The target is a BRO family protein from Bacteroidales, possibly a single domain of it: MKRGTIIIEPNRIAVVLSSDGTVWMTVEEIASIFHVTGVSVERHIAKLFSECELDKRKVRTEQSTMRNGRRYVAEYYNLDMIIALCFRINTPSSKAFRRWITEQVVRAIRTRPTIPIVLQIHSHISQAN

The starting binder is an antibody Fv: VH: QVQLQESGPGLVKPSETLSLTCTVSGFTSYLDEWHWVRQAPGKGLEWLGVIDYNGKTNYNTPFTSRLTISVDTSKNQFSLKLSSVTAADTAVYYCARERASNFDHWGQGTLVTVSS VL: EIVLTQSPDFQSVTPKEKVTITCRASQSVKNDLHWYQQKPDQSPKLLIKHVDLLQSGIPSRFSGSGSGTDFTLTINSLEAEDAATYYCQQDQRDPYTFGQGTKLEIK

Predicted structure:
């Protein structure tokens, strides 16, 4: 199963989606794209969970594999977490990525038909992502 | 590997405060969460509450007024205080680690008896 | 609060037979359902997490299935050492809750 990937390069930023429409990355992979340590990524993830910014049940998954008769478990975090982290981590790559994300969101908002959502107070607060 | 061990008095008088400590050894992570679970003699498991590395707690509803969980990261310890105990609080108390989404490591448990 | 109801409460089983334990949730827990084994005078041990993920060191005769509100723990070809109390547990929603337990004995 393709997990997707995130490309952050001086001239190019791209998100290649997983088969289920997100991106699944390990702490080490996230640390690599943002040029920080895995411990730093874990600290930010823990803070996001502690502050109830993200629901760990929605943004994290595990997969196990067998190698040489031994079970290995890998933990993956989805695109929601990766985006939240890019706003917490302060490196040139995280800044580039969050600017790119902001552009994508603003473009999507501008190209939608008339949206009265700003006037609504009700039903969308409970939408689980 | 991670090991957990409960410690504290095995006997507490009614109306007093039950106080336990869980000592953690081995590798830990910012993503670990530390739980207390109890089991009355002959009964099932009851979740009491949790604390994360940042000190944020959540308590099971019946215990919100009596339960305090705290963490001392310098000693790798987290503790439980349950005030105003009665005989109904007699149980084996376990500390447990949640890594990611379940209790993969448990202490051996310590029996606390509430008796006059 | 999500109530987990296990069935049966107690079962006496002949070795080598298949055992099925069910766990029903009062509302959906999605796949956030875990199974523990507790032998007498021991702490609980995680067997299966997230419905069907068998833990390292747990014999392959243990398996789990289900989703949403209905879950099953299966022991194929029961061994004498499997005599224990089994609990399901959910962590989809606070407070975390356990089923009431299923005690298995060997005939």
């Amino acid at each position: 199963m393709k997990r997707g990937t995130i490309i952050i390069e001086p001239n190019r930023i791209a998100v290649v989606l997983s088969s289920d429409g997100t991106v699944w990355m390990t702490v080490e992979e996230i640390a690599s794209i943002f040029h920080v340590t895995g411990v730093s990524v874990e600290r930010h993830i823990a803070k996001l969970f502690s502050e109830c910014e993200l629901d760990k049940r929605k943004v994290r998954t595990e997969q196990s594999t067998m190698r040489n008769g031994r079970r290995y478990v890998a933990e993956y975090y989805n695109l929601d977490m990766i985006i939240a982290l890019c706003f917490r981590i302060n490196t040139p790559s995280s800044k580039a990525f969050r600017r790119w994300i902001t552009e994508q969101v603003v473009r999507a908002i501008r190209t939608r038909p008339t949206i009265p959502i700003v006037l609504q107070i009700h039903s969308h607060i409970s939408q689980a992502n | 590997q991670v090991q957990l061990q409960e410690s504290g008095p095995g006997l507490v008088k009614p109306s007093e405060t039950l106080s336990l400590t869980c000592t953690v050894s081995g590798f830990t992570s910012y993503l670990d969460e530390w739980h207390w679970v109890r089991q009355a003699p002959g009964k099932g498991l009851e979740w009491l509450g949790v604390i994360d590395y940042n000190g944020k707690t959540n308590y099971n509803t019946p215990f919100t007024s009596r339960l305090t969980i705290s963490v001392d990261t310098s000693k790798n310890q987290f503790s439980l205080k349950l005030s105003s105990v009665t005989a109904a609080d007699t149980a084996v108390y376990y500390c447990a680690r949640e890594r990611a989404s379940n209790f993969d490591h448990w202490g051996q448990g310590t029996l606390v008896t509430v008796s006059s | 609060e999500i109530v987990l109801t296990q069935s049966p409460d107690f079962q006496s089983v002949t070795p080598k037979e298949k055992v099925t334990i069910t766990c029903r949730a009062s509302q959906s827990v999605k796949n956030d359902l875990h199974w523990y084994q507790q032998k007498p005078d021991q702490s609980p041990k995680l067997l299966i997490k997230h419905v069907d993920l068998l833990q390292s060191g747990i014999p392959s005769r243990f398996s789990g299935s289900g989703s949403g509100t209905d879950f099953t723990l299966t022991i194929n070809s029961l061994e004498a050492e499997d005599a224990a109390t089994y609990y399901c547990q959910q962590d989809q929603r606070d407070p975390y809750t356990f089923g009431q337990g299923t005690k298995l004995e060997i005939k």

The target site has a helical part, including Glu42, Arg43, Ala46, Ser50, Lys56 and Arg57, and a strand part, including Arg60, Glu62, Arg71 and Glu75. Binder residues are labelled VH or VL, and numbering is sequential along each chain. Every structure and effect described here is computed, not measured.

Step 1. Here is the call for VH Asp52→Thr + VH Ala100→Ser: predicted binding is down from the start. In CDR-H2, VH Asp52 hydrogen-bonds to target Ser50, whereas threonine makes no lasting contact, although VH Asn54 and VH Lys56 pick up bonds to that serine. In CDR-H3, VH Ser100 trades alanine's backbone hydrogen bond with target Arg60 for bonds to target Glu62 and Glu75. Either replacement could cause the loss. The start remains the running best.

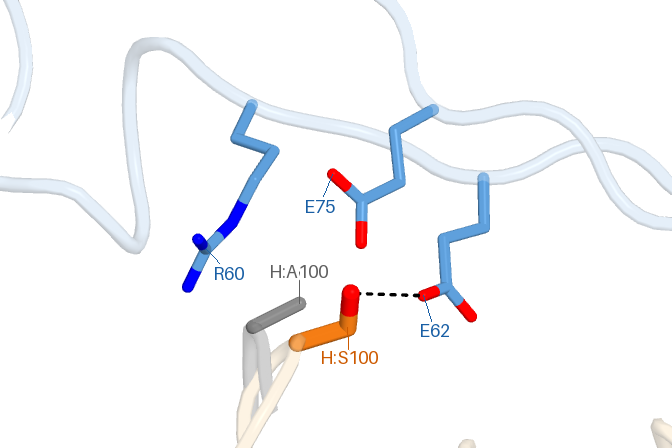
VH Ala100→Ser beside target Arg60, Glu62 and Glu75, with the old side chain gray, the new one orange and target residues blue. Each close-up shows one of several predicted models, with close polar atoms joined by dashes; a bond that most other predictions lack is treated as absent in the text.

Step 2. Binding is examined for VH Ser29→Asp, and the predicted result is a large loss. VH Ser29, in CDR-H1, hydrogen-bonds to target Glu42, while the variant cannot be placed reliably on the target. A carboxylate facing another carboxylate probably turns attraction into repulsion.

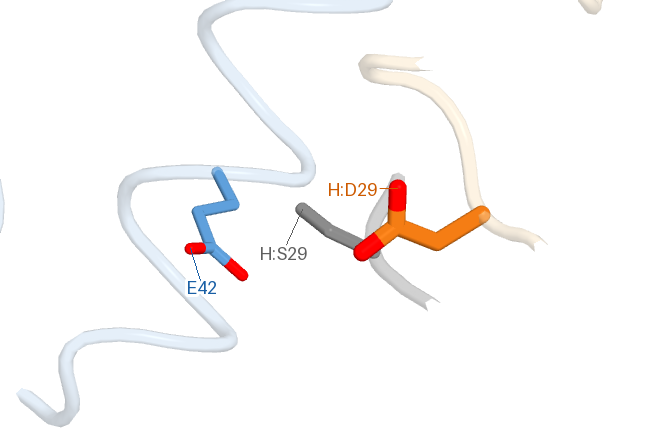
VH Ser29→Asp with target Glu42.

Step 3. If the binder takes on VL Asp32→Phe, its engagement with the target will likely be enhanced. The CDR-L1 aspartate has no stable partner on the target, but phenylalanine rests against target Arg57. An aromatic ring suits arginine's flat, charged end and its aliphatic stem, which may explain the gain. This variant becomes the running best.

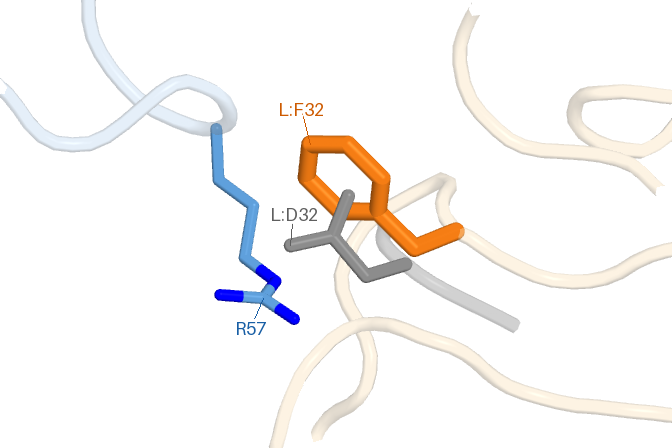
VL Asp32→Phe with target Arg57.

Step 4. VH Tyr30→Thr + VL Gln92→Phe: a much worse predicted binder. In the running best, VH Tyr30 of CDR-H1 lies against target Val39 and Arg43, and VL Gln92 of CDR-L3 makes a backbone hydrogen bond with target Arg57. The variant has no dependable binding position. Losing the tyrosine ring is a plausible cause, but the pair cannot be separated, and neither replacement is kept.

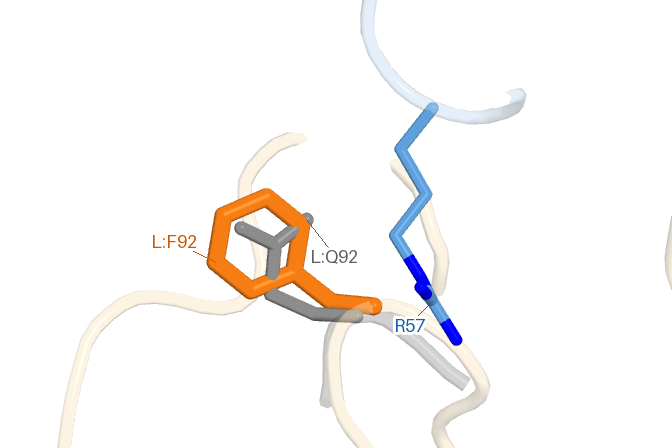
VL Gln92→Phe near target Arg57, with the variant superimposed on the earlier design's pose.

Step 5. The call for VL Leu54→Gln is that predicted binding is flat. This CDR-L2 leucine only grazes target Arg71, while glutamine hydrogen-bonds to it through both backbone and side chain. CDR-H3 also gains contacts with target Glu75 and Lys56. New hydrogen bonds need not help, perhaps because they displace equally good bonds to water. Leucine stays.

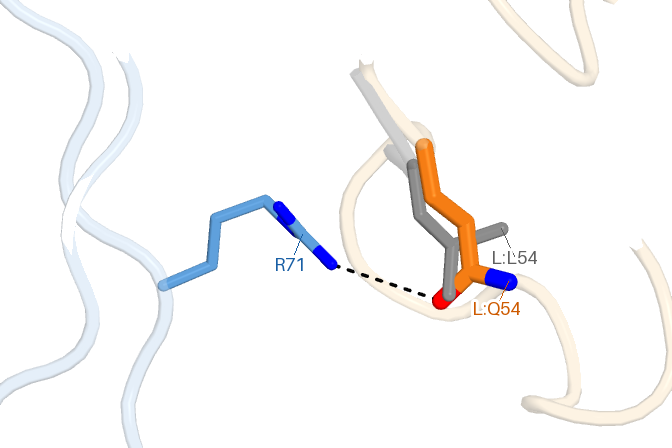
VL Leu54→Gln with target Arg71.

Step 6. For VH Tyr30→Asp, the computed result is a large loss in binding relative to the running best. The ring that covers target Val39 and Arg43 is gone, and no trustworthy complex emerges. Aspartate might seem a good partner for arginine, but this result, like the earlier threonine variant, fits a need for a broad packing surface.

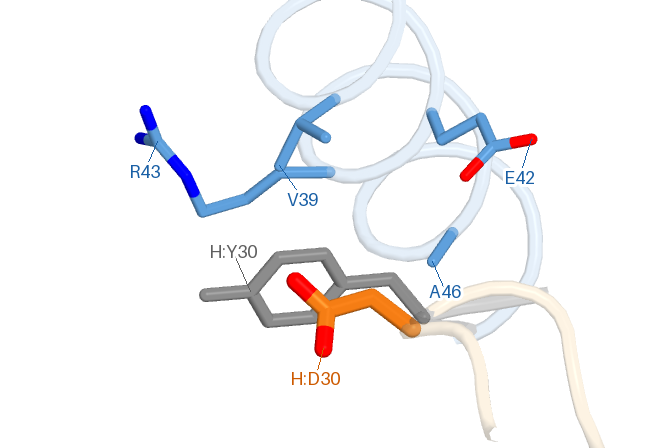
VH Tyr30→Asp near target Val39, Glu42, Arg43 and Ala46, with the variant superimposed on the earlier design's pose.

Step 7. If the binder takes on VH Lys56→Leu + VH Arg99→Lys, its engagement is expected to be severely impaired. In CDR-H2, leucine leans on target Ser50 as lysine does. In CDR-H3, VH Arg99 of the running best forms salt bridges with target Glu42 and Glu75, whereas lysine hardly reaches the latter. VH Leu31 gains contact with target Phe49. The lost bridges suggest that positive charge alone is insufficient, though neither replacement is tested separately. Both are dropped.

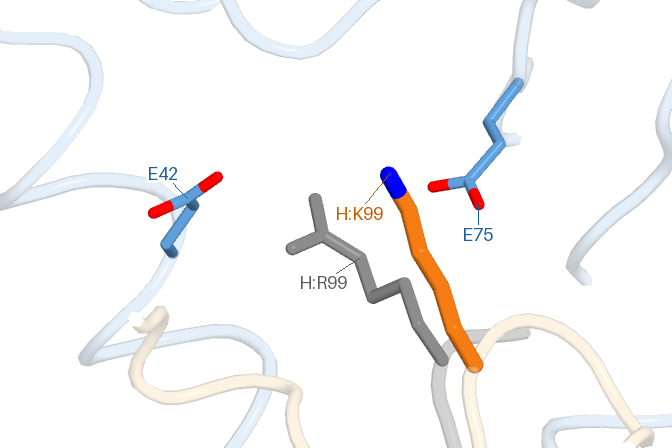
VH Arg99→Lys with target Glu42 and Glu75.

Step 8. VH Arg99→Ser: a worse binder, by prediction. Serine is short and neutral, and it loses both salt bridges without finding another partner. This single replacement supports a role for arginine's long, forked side chain between the two target glutamates. The loss is smaller than in step 7, so either lysine is less suitable here than serine, or VH Leu56 adds a cost.

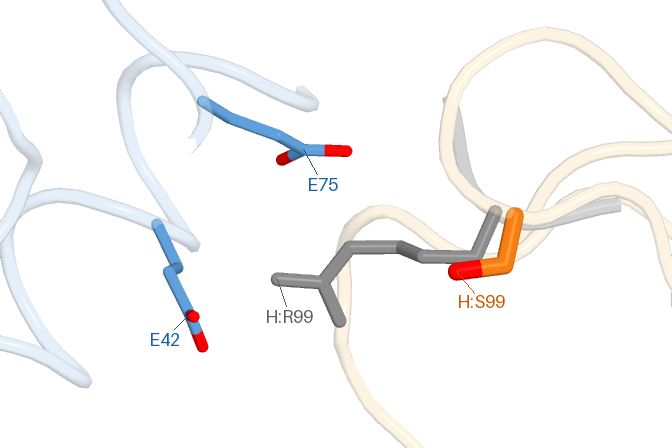
VH Arg99→Ser with target Glu42 and Glu75.

Step 9. Here is the call for VH Asn54→Phe: predicted binding is up. The CDR-H2 asparagine touches only target Ser50, while phenylalanine spreads across target Arg43, Ala46, Lys47 and Ser50. VH Leu31 also reaches target Phe49. The alanine and the stems of the two basic residues probably offer the ring a nonpolar bed on an otherwise polar helix. The replacement joins the running best.

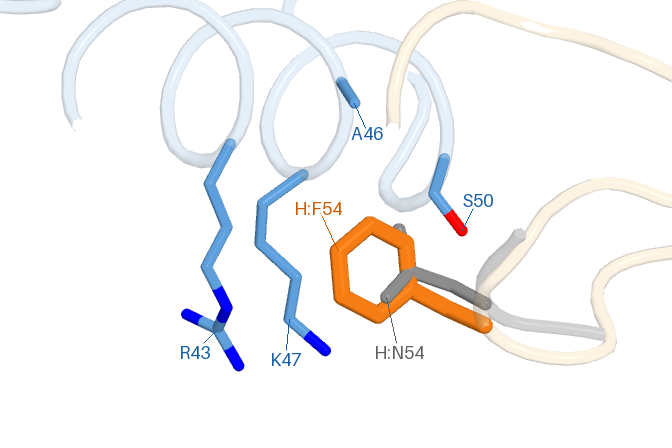
VH Asn54→Phe with target Arg43, Ala46, Lys47 and Ser50.

Step 10. Binding is examined for VH Asp52→Glu, and the modelled result is a loss. The hydrogen bond to target Ser50 gives way to faint contact with target Phe49 and Ser50. New contacts elsewhere, with target Lys56, Arg71 and Glu75, do not compensate. Because charge is unchanged, the extra methylene probably spoils the fit. Threonine also loses this bond, and aspartate stays.

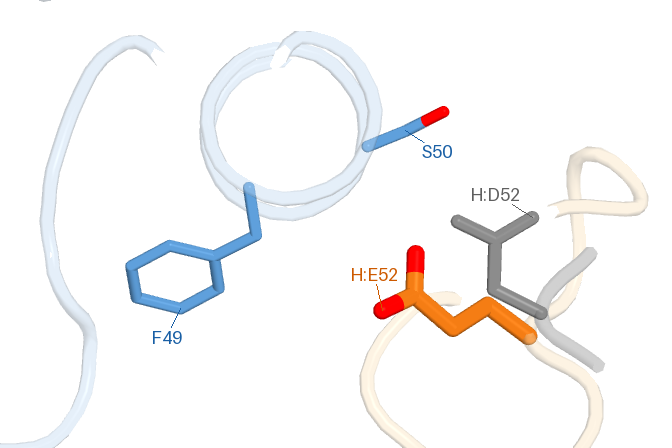
VH Asp52→Glu with target Phe49 and Ser50.

Step 11. With VH Asn102→Gly + VL Gln55→Tyr, engagement is expected to be enhanced. Neither asparagine nor glycine at this CDR-H3 position holds a target contact. In CDR-L2, tyrosine makes a backbone hydrogen bond with target Arg71 that glutamine lacks. VH Arg99 and VH Ala100 settle against target Glu75, and VH Ala100 gains a backbone bond with target Arg60, while VH Glu98 loses its salt bridge to target Lys56. The benefit may come from resettled loops, and neither replacement can take sole credit. Both are carried forward.

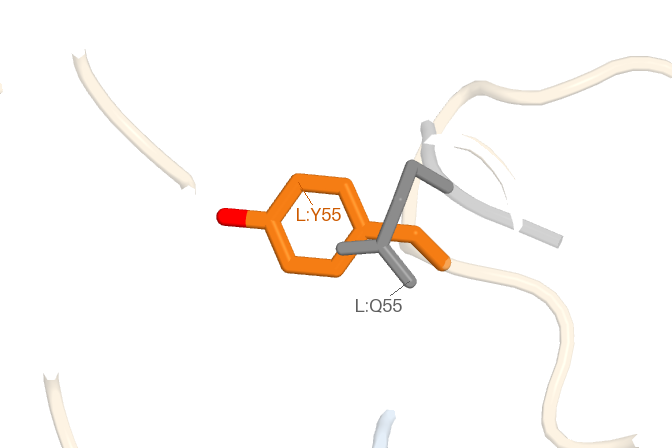
VL Gln55→Tyr, with no target residue near enough to be drawn.

Step 12. VL Arg93→Trp: essentially no change in predicted binding. Both side chains merely brush target Arg57 from CDR-L3. A ring near an arginine apparently offers little unless it packs closely, and the running best is unchanged.

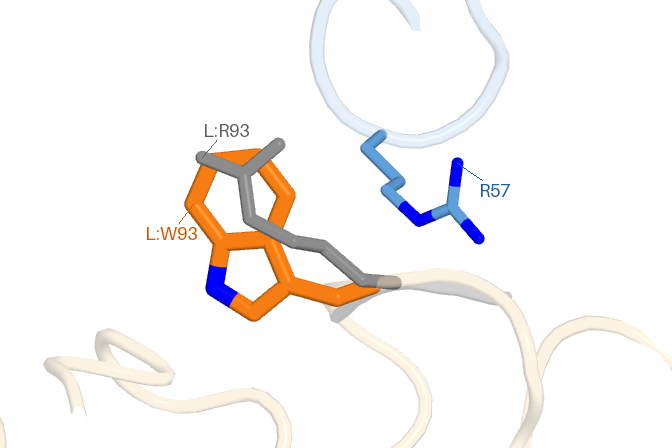
VL Arg93→Trp with target Arg57.

Step 13. The call for VH Glu33→Asn is that computed binding is flat. The CDR-H1 salt bridge to target Lys56 fades to a glancing contact, while VL Tyr96 gains a hydrogen bond to the same lysine. Either that bond compensates or the bridge contributes little. Glutamate is retained.

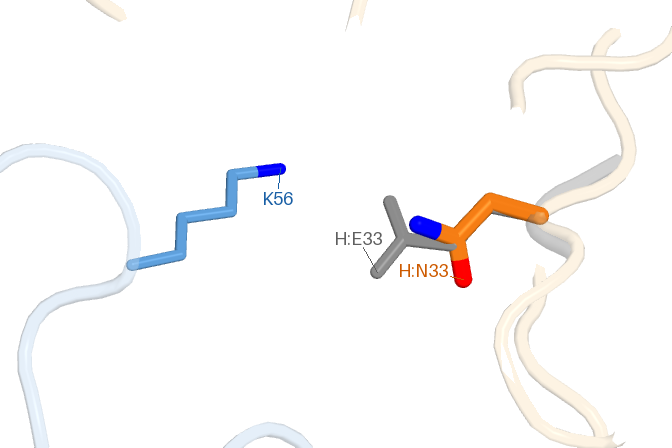
VH Glu33→Asn with target Lys56.

Step 14. For VL Leu54→Asp, the predicted result is parity with the running best. Leucine now lies against target Arg71 and makes a backbone hydrogen bond with it. Aspartate keeps the packing and forms a salt bridge, but that backbone bond disappears, as do those of VL Tyr55 and VL Ile58. VH Arg99 also loses its packing against target Glu75. Gains and losses seem to cancel, and leucine stays.

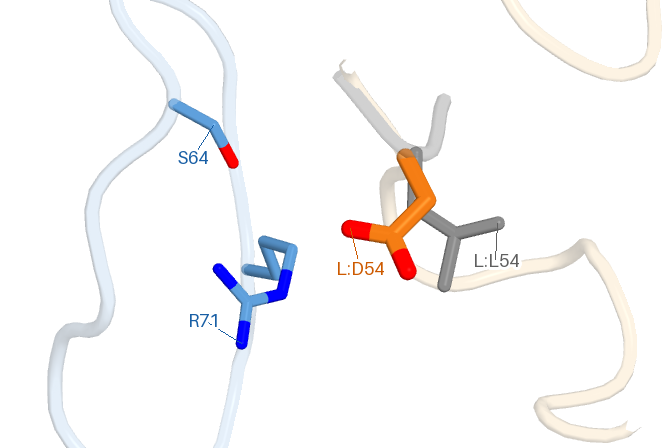
VL Leu54→Asp with target Ser64 and Arg71.

Step 15. If the binder takes on VL Lys49→His, its engagement is predicted to be severely impaired. This framework lysine forms a salt bridge with target Glu62 and rests on target Val73. With histidine, the binder shifts, leaving that residue loosely beside target Ser50 and Cys52. VH contacts with target Ser50, Arg60 and Glu75 are lost too. Shorter and mostly neutral, histidine probably cannot anchor the binder as lysine does, and it is not kept.

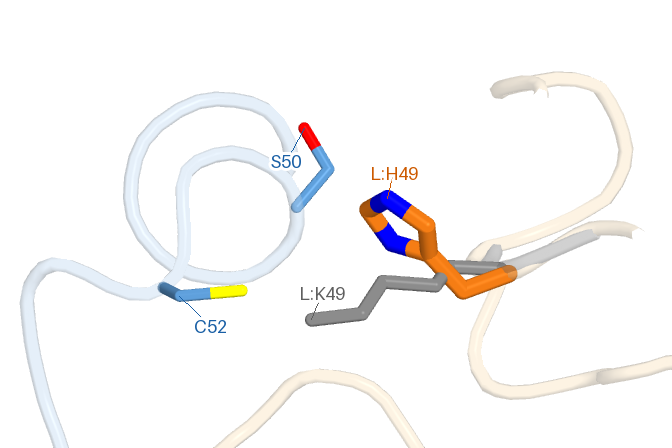
VL Lys49→His near target Ser50 and Cys52, with the old binder superimposed on the new pose.

The overall best is the design from step 11, carrying VL Asp32→Phe + VH Asn54→Phe + VH Asn102→Gly + VL Gln55→Tyr. It is predicted to bind far better than the start, and its interface is modelled with confidence.

Its sequence is: VH: QVQLQESGPGLVKPSETLSLTCTVSGFTSYLDEWHWVRQAPGKGLEWLGVIDYFGKTNYNTPFTSRLTISVDTSKNQFSLKLSSVTAADTAVYYCARERASGFDHWGQGTLVTVSS VL: EIVLTQSPDFQSVTPKEKVTITCRASQSVKNFLHWYQQKPDQSPKLLIKHVDLLYSGIPSRFSGSGSGTDFTLTINSLEAEDAATYYCQQDQRDPYTFGQGTKLEIK

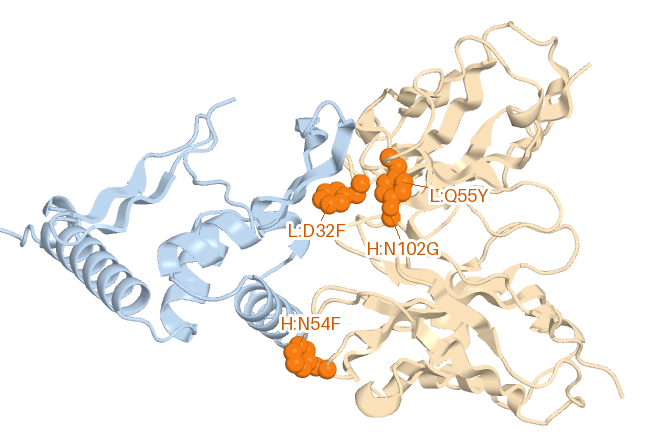
The whole final complex, with the target pale blue, the binder pale orange and side chains that differ from the start as orange spheres.

On the target's helices, the predictions favor closely packed aromatic rings: VH Tyr30 on target Val39 and Arg43, VH Phe54 around target Ala46 and Lys47, and VL Phe32 on target Arg57. They also favor short hydrogen-bonding partners, VH Ser29 for target Glu42 and VH Asp52 for target Ser50. The target's glutamates are best served by long basic side chains, with VH Arg99 spanning target Glu42 and Glu75 and VL Lys49 meeting target Glu62. VH Gly102 and VL Tyr55 are favored as a pair, in a design that holds target Arg71 through backbone bonds.

VH position 33 and VL positions 54 and 93 tolerate the replacements tried, without predicted benefit. The predictions argue against placing an acid beside target Glu42, removing the ring of VH Tyr30, lengthening VH Asp52, or shortening either basic anchor.